# Reshaping a nanobody against a YfiR family protein

The surface covered by the binder was a largely hydrophobic patch of helices, strands and loops, punctuated by lysines, on a YfiR family protein from an Acidobacteriota bacterium. The binder was a nanobody. All structures and binding effects described here were predicted by computation, and none was measured experimentally.

Target sequence: MFTEDPRGFCLRTLLSRARFLALGLLLPTAAASGSVFAQDAPVPAEIQAVIFKKVFAYVRTLSTGTSPPVVILYDEASTKSMNEIRKAFEQVNIETIAVQEADLTNRIREGSVVYLATPRGSFRQVLQKNRTLSITGFPALVQRGEASIGLALQDSKPKIVVNLTALKAEGHEVASNLLQLAQVIQ

Starting nanobody: QVQLVETGGGLVQAGGSLRLSCAASGSTFSIDGMGWFRQAPGKEREFVATIRWPNGSTYYADSVKGRFTISRDNGKNMVYLQMHSLKPEDTAIYYCAAEIISLGPNAPDYDYWGQGTQVTVSS

Structure prediction before any mutation:
Amino acid sequence: MFTEDPRGFCLRTLLSRARFLALGLLLPTAAASGSVFAQDAPVPAEIQAVIFKKVFAYVRTLSTGTSPPVVILYDEASTKSMNEIRKAFEQVNIETIAVQEADLTNRIREGSVVYLATPRGSFRQVLQKNRTLSITGFPALVQRGEASIGLALQDSKPKIVVNLTALKAEGHEVASNLLQLAQVIQ
Amino acid sequence: QVQLVETGGGLVQAGGSLRLSCAASGSTFSIDGMGWFRQAPGKEREFVATIRWPNGSTYYADSVKGRFTISRDNGKNMVYLQMHSLKPEDTAIYYCAAEIISLGPNAPDYDYWGQGTQVTVSS
């Protein structure tokens, strides 16, 4: 991997604002039960890590400079997904720690970034209390407000999904240009 | 992952032309744009040209406007840099770069880089 790119010249990009309808229109109507057993994340882990690394630069409330480790929250059934996303973050020079549900409260710190590697469970109160930035590869978690930022596929391309209510409840703000590019859930 | 391979570099006399090619492979479905950068010995890497996927827009550094043209192959993940009226100061290693999701108008975040191809312009 070469050094950081020089940011000398940028063109304004206009991204279409298209709604994400995961797995068709019926999925949103059954999201509560379906999201407990959601399929694999639609965006490959390697691509997720690249995109989330970019997203972090647009979260105004995260510290600049050296990033703290991303906490990967997983359960036994999502061990493979946890390993894949850890490897992907490592490839973009982001440190991670893997945490199971029972240890979450003891391992997170105020302002931690927490990646939800499991589509199961609800962690909103712990995440909000610690002012975390919750991220995930499961767009249904974002739609339900269990995570603040996630990734979906739209027209076979990655799409950033932001739940504004969840994000604000976690104490975070993002730059307006990120919101213009994202699918925004109020 | 995305891999980028540049070809077409070489030695050319001042006033001559070269065409550089960049082939992208791997997870190319996510590419939003590609561009060219160059680095001369002892200098920092500098922007040359970019082309965006969504609308086909191009942008060029002032130093190459009117002499260089960036283009992409018919729906393929190939990008070209046609260079005309080459000058000795164009001598550099030329790098292809690819961007996944552009997040801002002022900061293309090029996420993948090729190994580079040498262009040498003799006077």

Numbering runs sequentially along each chain, without an antibody scheme. At the start, the binder's CDR3 lay across target I47, V50, I51, K54, Y58 and L181, while CDR1 reached target P44, K157 and P158. Each step made replacements in the incumbent, the best design up to that point.

## Step 1: S30→L/E99→D/I100→F/Y110→F

With S30→L in CDR1 and E99→D/I100→F/Y110→F in CDR3, the modelled interface deteriorated sharply. No reliable binding arrangement emerged. Binder I100 had rested against target I47, V50 and I51, where a rigid ring may have been awkward, but the loss could not be assigned to any one replacement.

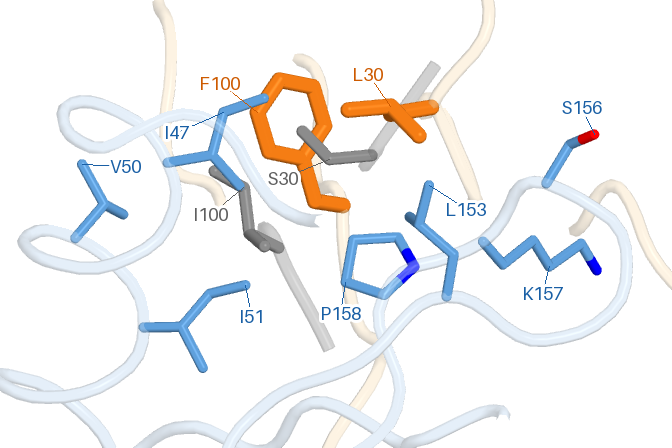
S30→L and I100→F near target I47, V50, I51 and P158, with old side chains gray, new ones orange and target residues blue. In every panel, a dashed line is a polar contact in that particular model; the discussion ignores those that don't recur across predictions.

## Step 2: Y59→S/P105→R

Y59→S in CDR2 and P105→R in CDR3 left the modelled interface about level. Neither position held a lasting contact before or after, which probably explained the tolerance. The binder shifted and its Q1 settled against target E46, but the starting design remained the incumbent.

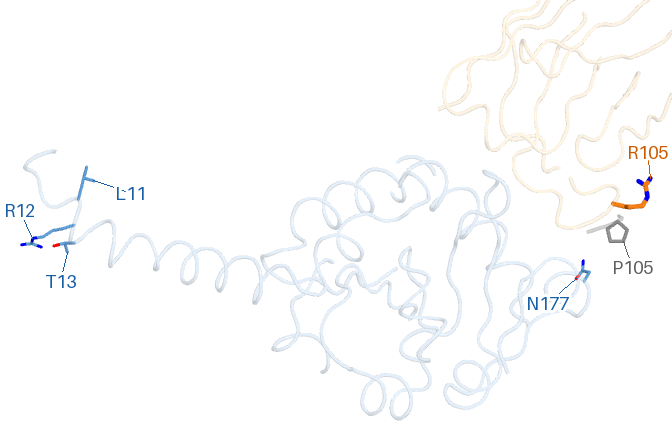
P105→R with target L11, R12, T13 and N177.

## Step 3: S30→Y

The modelled interface improved with S30→Y in CDR1. Serine had met only target P158, whereas tyrosine also covered P44 and I47, its broad ring suiting these nonpolar side chains. As the binder shifted, its F29 moved from target P44 toward S156 and K157, and its S27 and I31 gave up contacts. This design became the incumbent.

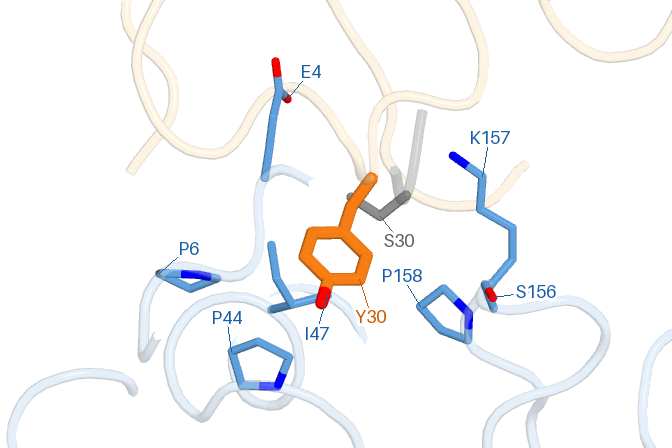
S30→Y with target P44, I47 and P158.

## Step 4: F29→H/Y30→R/L103→V/D111→G

F29→H/Y30→R in CDR1, joined by L103→V/D111→G in CDR3, made the modelled interface deteriorate severely. The binder could no longer be placed with confidence. The replacements altered both CDR1 aromatics, shortened the side chain against target Y58 and L181, and removed the acid paired with target K54. Any of these could have contributed.

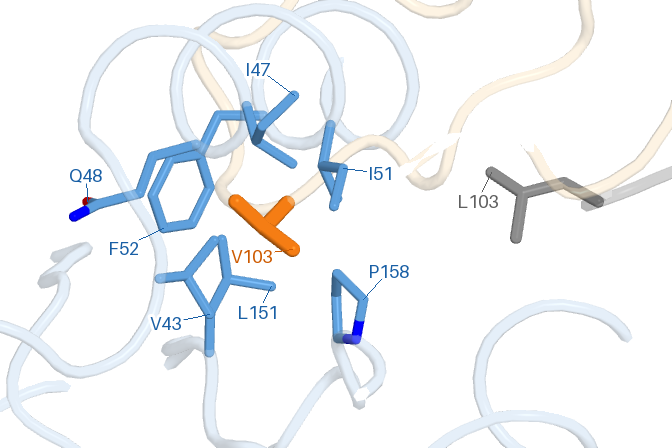
L103→V, with the variant laid onto the earlier design's pose, among target I47, I51, F52 and P158.

## Step 5: F29→S/P54→K

After F29→S in CDR1 and P54→K in CDR2, the modelled interface was essentially unchanged in quality, and the incumbent stayed. Binder F29 had leaned on target S156 and K157, with a backbone hydrogen bond to the latter; serine only grazed K157. Binder position 54 remained out of contact. Although the pose moved, the ring at 29 appeared dispensable here.

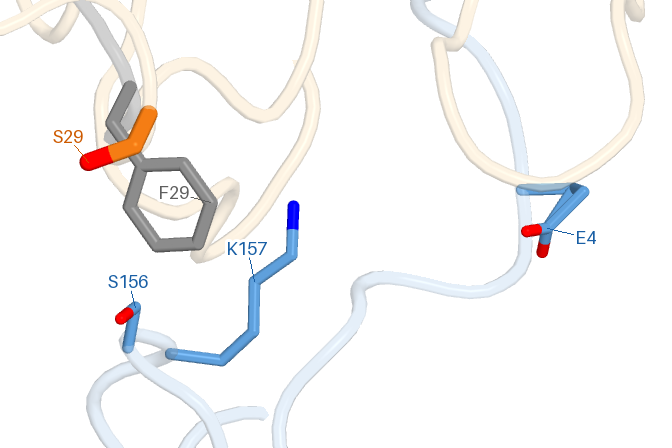
F29→S beside target S156 and K157.

## Step 6: I31→L/E99→S/I100→L/L103→I

Combining I31→L in CDR1 with E99→S/I100→L/L103→I in CDR3 improved the modelled interface, and all were carried forward. Binder L100 kept target I47, V50 and I51. Binder I103 kept target K54, Y58 and L181, and lay against N177 where leucine had made a backbone hydrogen bond. Positions 31 and 99 stayed marginal. Different branching may have refined the hydrophobic fit, though no replacement was isolated.

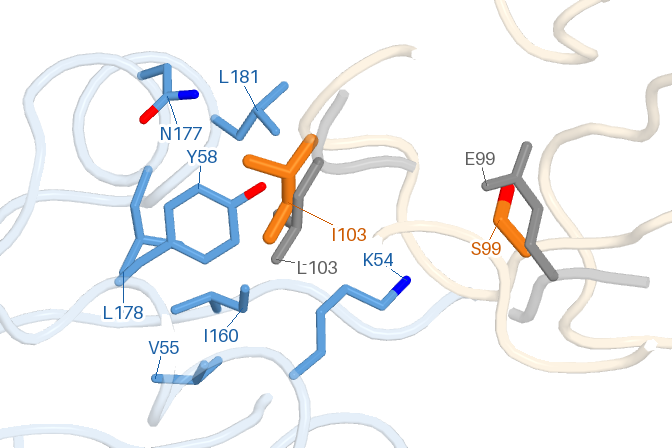
L103→I and E99→S with target K54, Y58, N177 and L181.

## Step 7: F29→Q/Y112→R

A steep deterioration of the modelled interface followed F29→Q in CDR1 and Y112→R in CDR3. Glutamine kept the backbone hydrogen bond to target K157 but lost the ring's packing. Arginine lost tyrosine's light touch on target I47 and V50, and the binder moved. Since serine had been tolerated at 29, suspicion fell more on placing a charge near that hydrophobic patch.

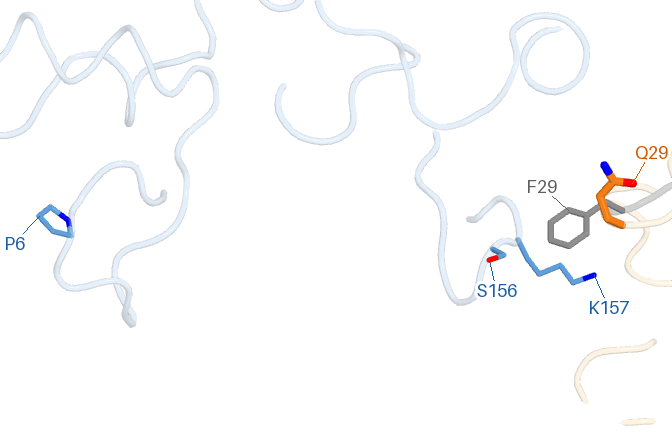
F29→Q near target S156 and K157.

## Step 8: S102→L/P108→I

The CDR3 pair S102→L/P108→I improved the modelled interface and gave a new incumbent. Binder L102, like the serine before it, only brushed target L181, while I108 came within slight reach of target K54 and A57. Binder S99 gained a hydrogen bond to target K54. The benefit may have come from the loop settling differently, since the new side chains touched little.

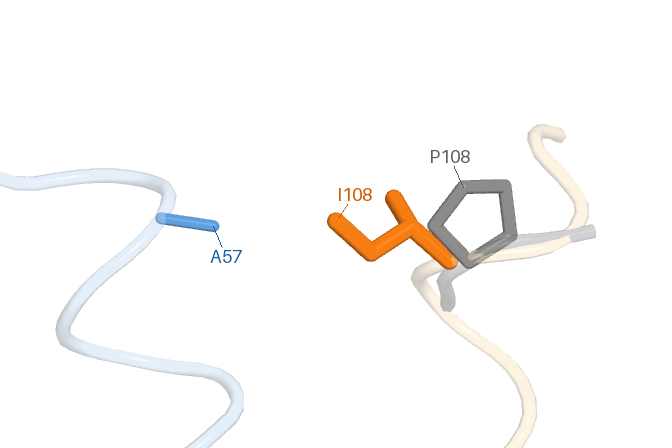
P108→I beside target A57.

## Step 9: G33→A/P105→L/A107→E

With G33→A in CDR1 and P105→L/A107→E in CDR3, the modelled interface improved, and the replacements were retained. None of these positions engaged the target consistently before or after, so contacts did not explain the gain. Exchanging glycine and proline alters backbone freedom, which might have favored a suitable loop shape.

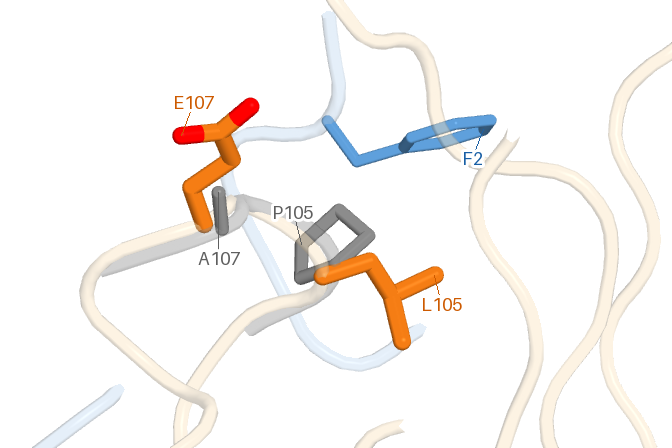
P105→L and A107→E with target F2, the old binder laid onto the new pose.

## Step 10: N106→D

N106→D in CDR3 made no appreciable difference to the modelled interface and was not adopted. Neither the amide nor the similarly sized acid found a stable partner on the target, so the added charge apparently had little to act on.

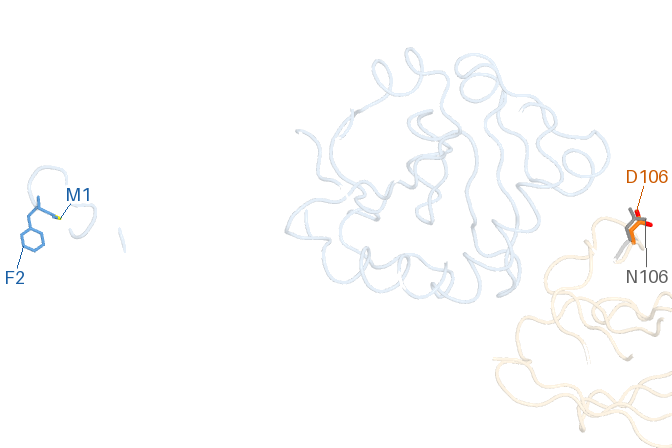
N106→D with target M1 and F2.

## Step 11: D32→K/I103→Y/I108→G

The modelled interface deteriorated heavily under D32→K in CDR1 and I103→Y/I108→G in CDR3. Binder I103 had nestled among target K54, Y58, N177, L178 and L181; tyrosine held none of them, perhaps being too bulky. In the shifted pose, binder S99, I101 and D109 lost their hydrogen bonds to target K54. New contacts, including hydrogen bonds from binder K32 to the target P158 backbone and from G108 to target K54, did not compensate.

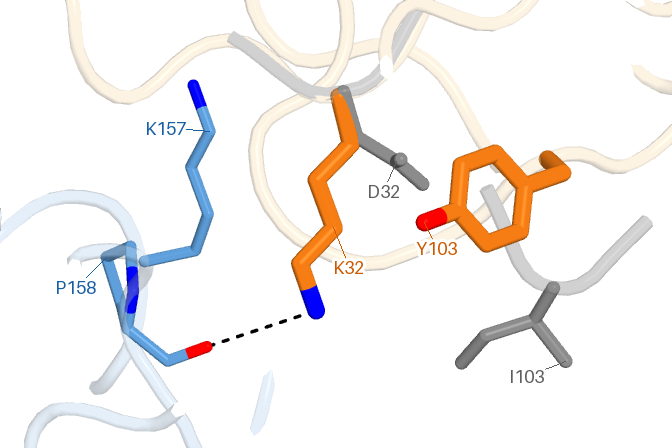
I103→Y and D32→K with target K157 and P158, the old binder laid onto the new pose.

## Step 12: L100→K/N106→D

L100→K/N106→D in CDR3 caused a large deterioration of the modelled interface. Lysine still reached target I47 and V50 but lost I51, and as the pose moved, binder I101 left target P158. N106→D alone had been neutral, which implicated the lysine. Its charge was probably costly on a hydrophobic surface next to the positive target K54.

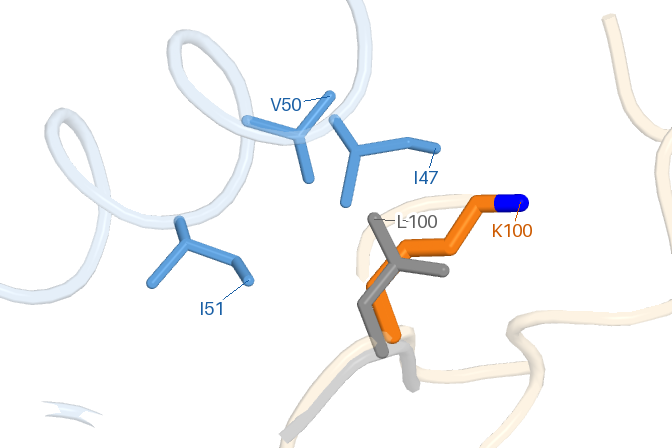
L100→K against target I47, V50 and I51.

## Step 13: I101→V/I103→L/G104→A/N106→R

On making I101→V/I103→L/G104→A/N106→R in CDR3, the modelled interface deteriorated. Valine at 101 kept target I51 and the backbone hydrogen bond to K54, but no longer reached P158, I160 or L181. Binder L103 preserved most contacts, A104 stayed peripheral, and R106 gained a hydrogen bond to target Y58. The shorter side chain at 101 was a plausible cause, though untested alone.

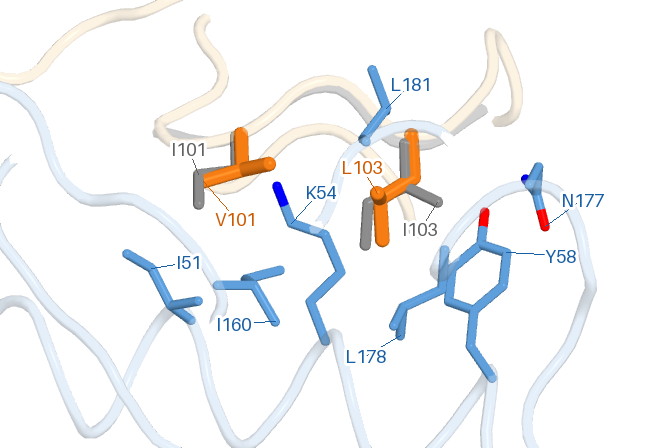
I103→L and I101→V with target I51, Y58, I160 and L181.

## Step 14: D109→A

The modelled interface held roughly steady with D109→A in CDR3, leaving the incumbent in place. Alanine lost the hydrogen bond to target Y58 but kept the one to target K54, which came from the binder's backbone and needed no particular side chain. The acid itself seemed to add little.

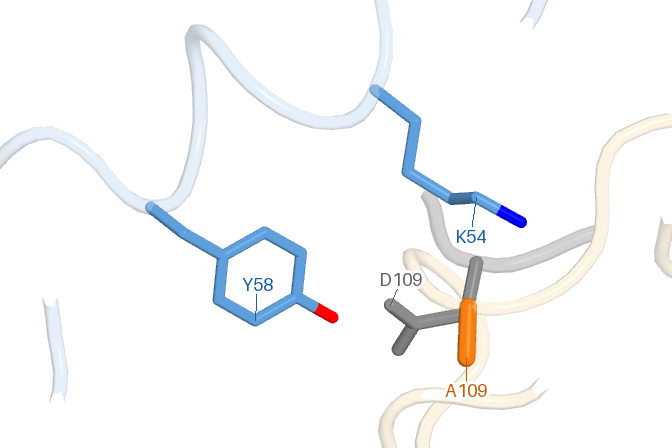
D109→A with target K54 and Y58.

## Step 15: W53→D/D111→Y

W53→D in CDR2 together with D111→Y in CDR3 sent the modelled interface into marked deterioration. Binder D53 gained a salt bridge to target K157, and Y111 lay against target V50, I51 and K54. However, the salt bridge from 111 to target K54 vanished, along with that lysine's hydrogen bonds to binder S99 and I101. The polar network around it apparently mattered more than the added contacts.

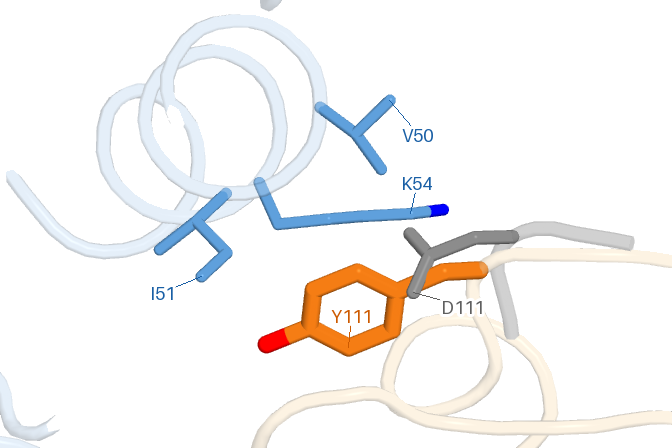
D111→Y against target V50, I51 and K54.

## Step 16: L100→E/I101→Y/I103→Y

With L100→E/I101→Y/I103→Y in CDR3, the modelled interface deteriorated drastically. No trustworthy pose remained. The original aliphatic side chains had covered the target from I47 across to L181. An acid and bulky rings probably suited that surface poorly, although their effects could not be separated.

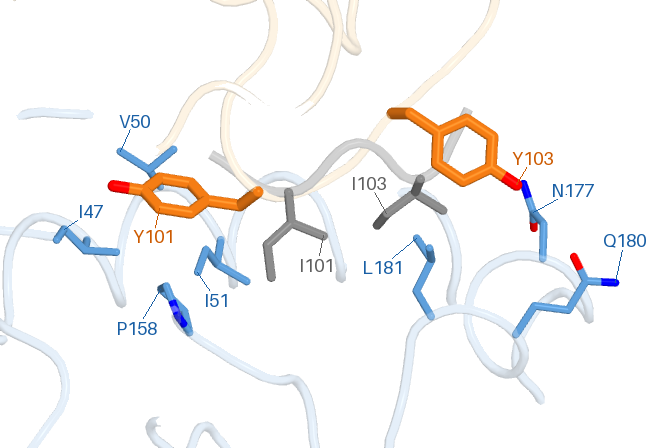
I101→Y and I103→Y with target I51, P158, N177 and L181.

## Step 17: Y30→F/R52→K

Y30→F in CDR1 and R52→K in CDR2 produced a comparable modelled interface, so the incumbent stood. Phenylalanine covered target P44, I47 and P158 just as tyrosine had, and binder position 52 made no regular contact either way. This suggested that the ring was the useful part of Y30 and its hydroxyl optional.

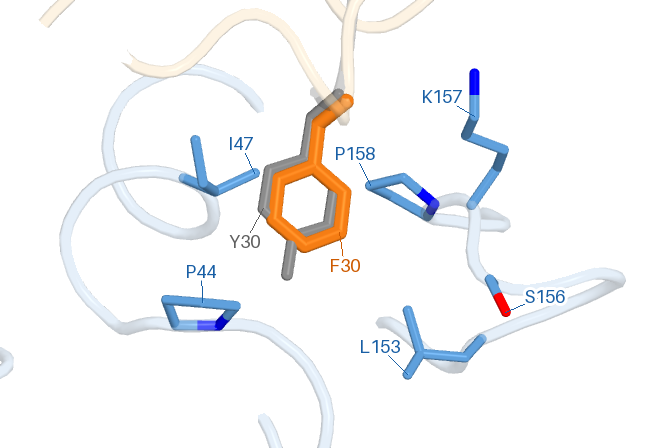
Y30→F with target P44, I47 and P158.

## Step 18: Y30→R/R52→M/Y112→V

When Y30→R in CDR1 was combined with R52→M in CDR2 and Y112→V in CDR3, the modelled interface deteriorated. Arginine left target P44, I47 and P158, making only a backbone-to-backbone hydrogen bond with S156. Binder M52 and V112 had no consistent partners. The pose shifted, bringing binder F29 onto target P44, I47 and L153, while L100 lost target V50 and I51. Removing the ring at 30 may have unsettled CDR3 as well.

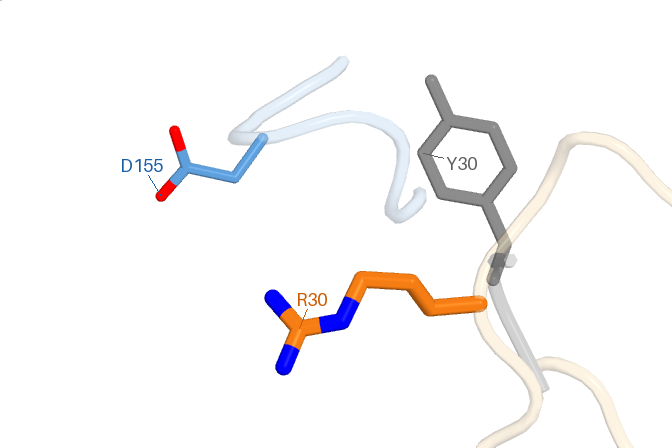
Y30→R with target D155, the old binder laid onto the new pose.

## The resulting design

The overall best design came from step 9 and carried S30→Y/I31→L/G33→A/E99→S/I100→L/S102→L/L103→I/P105→L/A107→E/P108→I. Its modelled interface was confidently predicted and greatly improved over the start.

Final nanobody: QVQLVETGGGLVQAGGSLRLSCAASGSTFYLDAMGWFRQAPGKEREFVATIRWPNGSTYYADSVKGRFTISRDNGKNMVYLQMHSLKPEDTAIYYCAASLILIGLNEIDYDYWGQGTQVTVSS

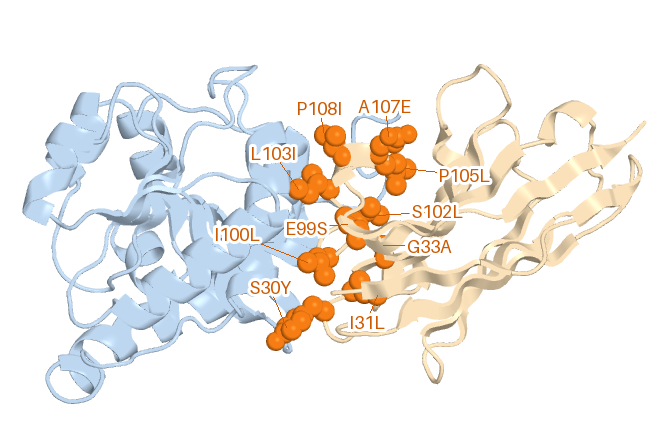
The whole final complex, with the target pale blue, the binder pale orange and side chains that differ from the start as orange spheres.

## What this target wants from a binder

The predictions favored aliphatic side chains at the heart of CDR3: leucine at 100 against target I47, V50 and I51, isoleucine at 101 reaching I51, P158, I160 and L181, and isoleucine at 103 beside Y58, L178 and L181. In CDR1, they favored tyrosine or phenylalanine at 30, covering target P44, I47 and P158.

They also favored surrounding target K54 with polar partners: a salt bridge from binder D111, a hydrogen bond from S99, and backbone hydrogen bonds from 101 and 109. The side chains at binder 106 and 109 looked more negotiable.

The features to avoid, mostly inferred from combined replacements, were charge at binder 30 or 100, rings at 100, 101 or 103, shorter side chains at 101 or 103, and loss of the acid at 111 or the tyrosine at 112. In these models, new peripheral contacts did not make up for disturbing the hydrophobic center or the network around target K54.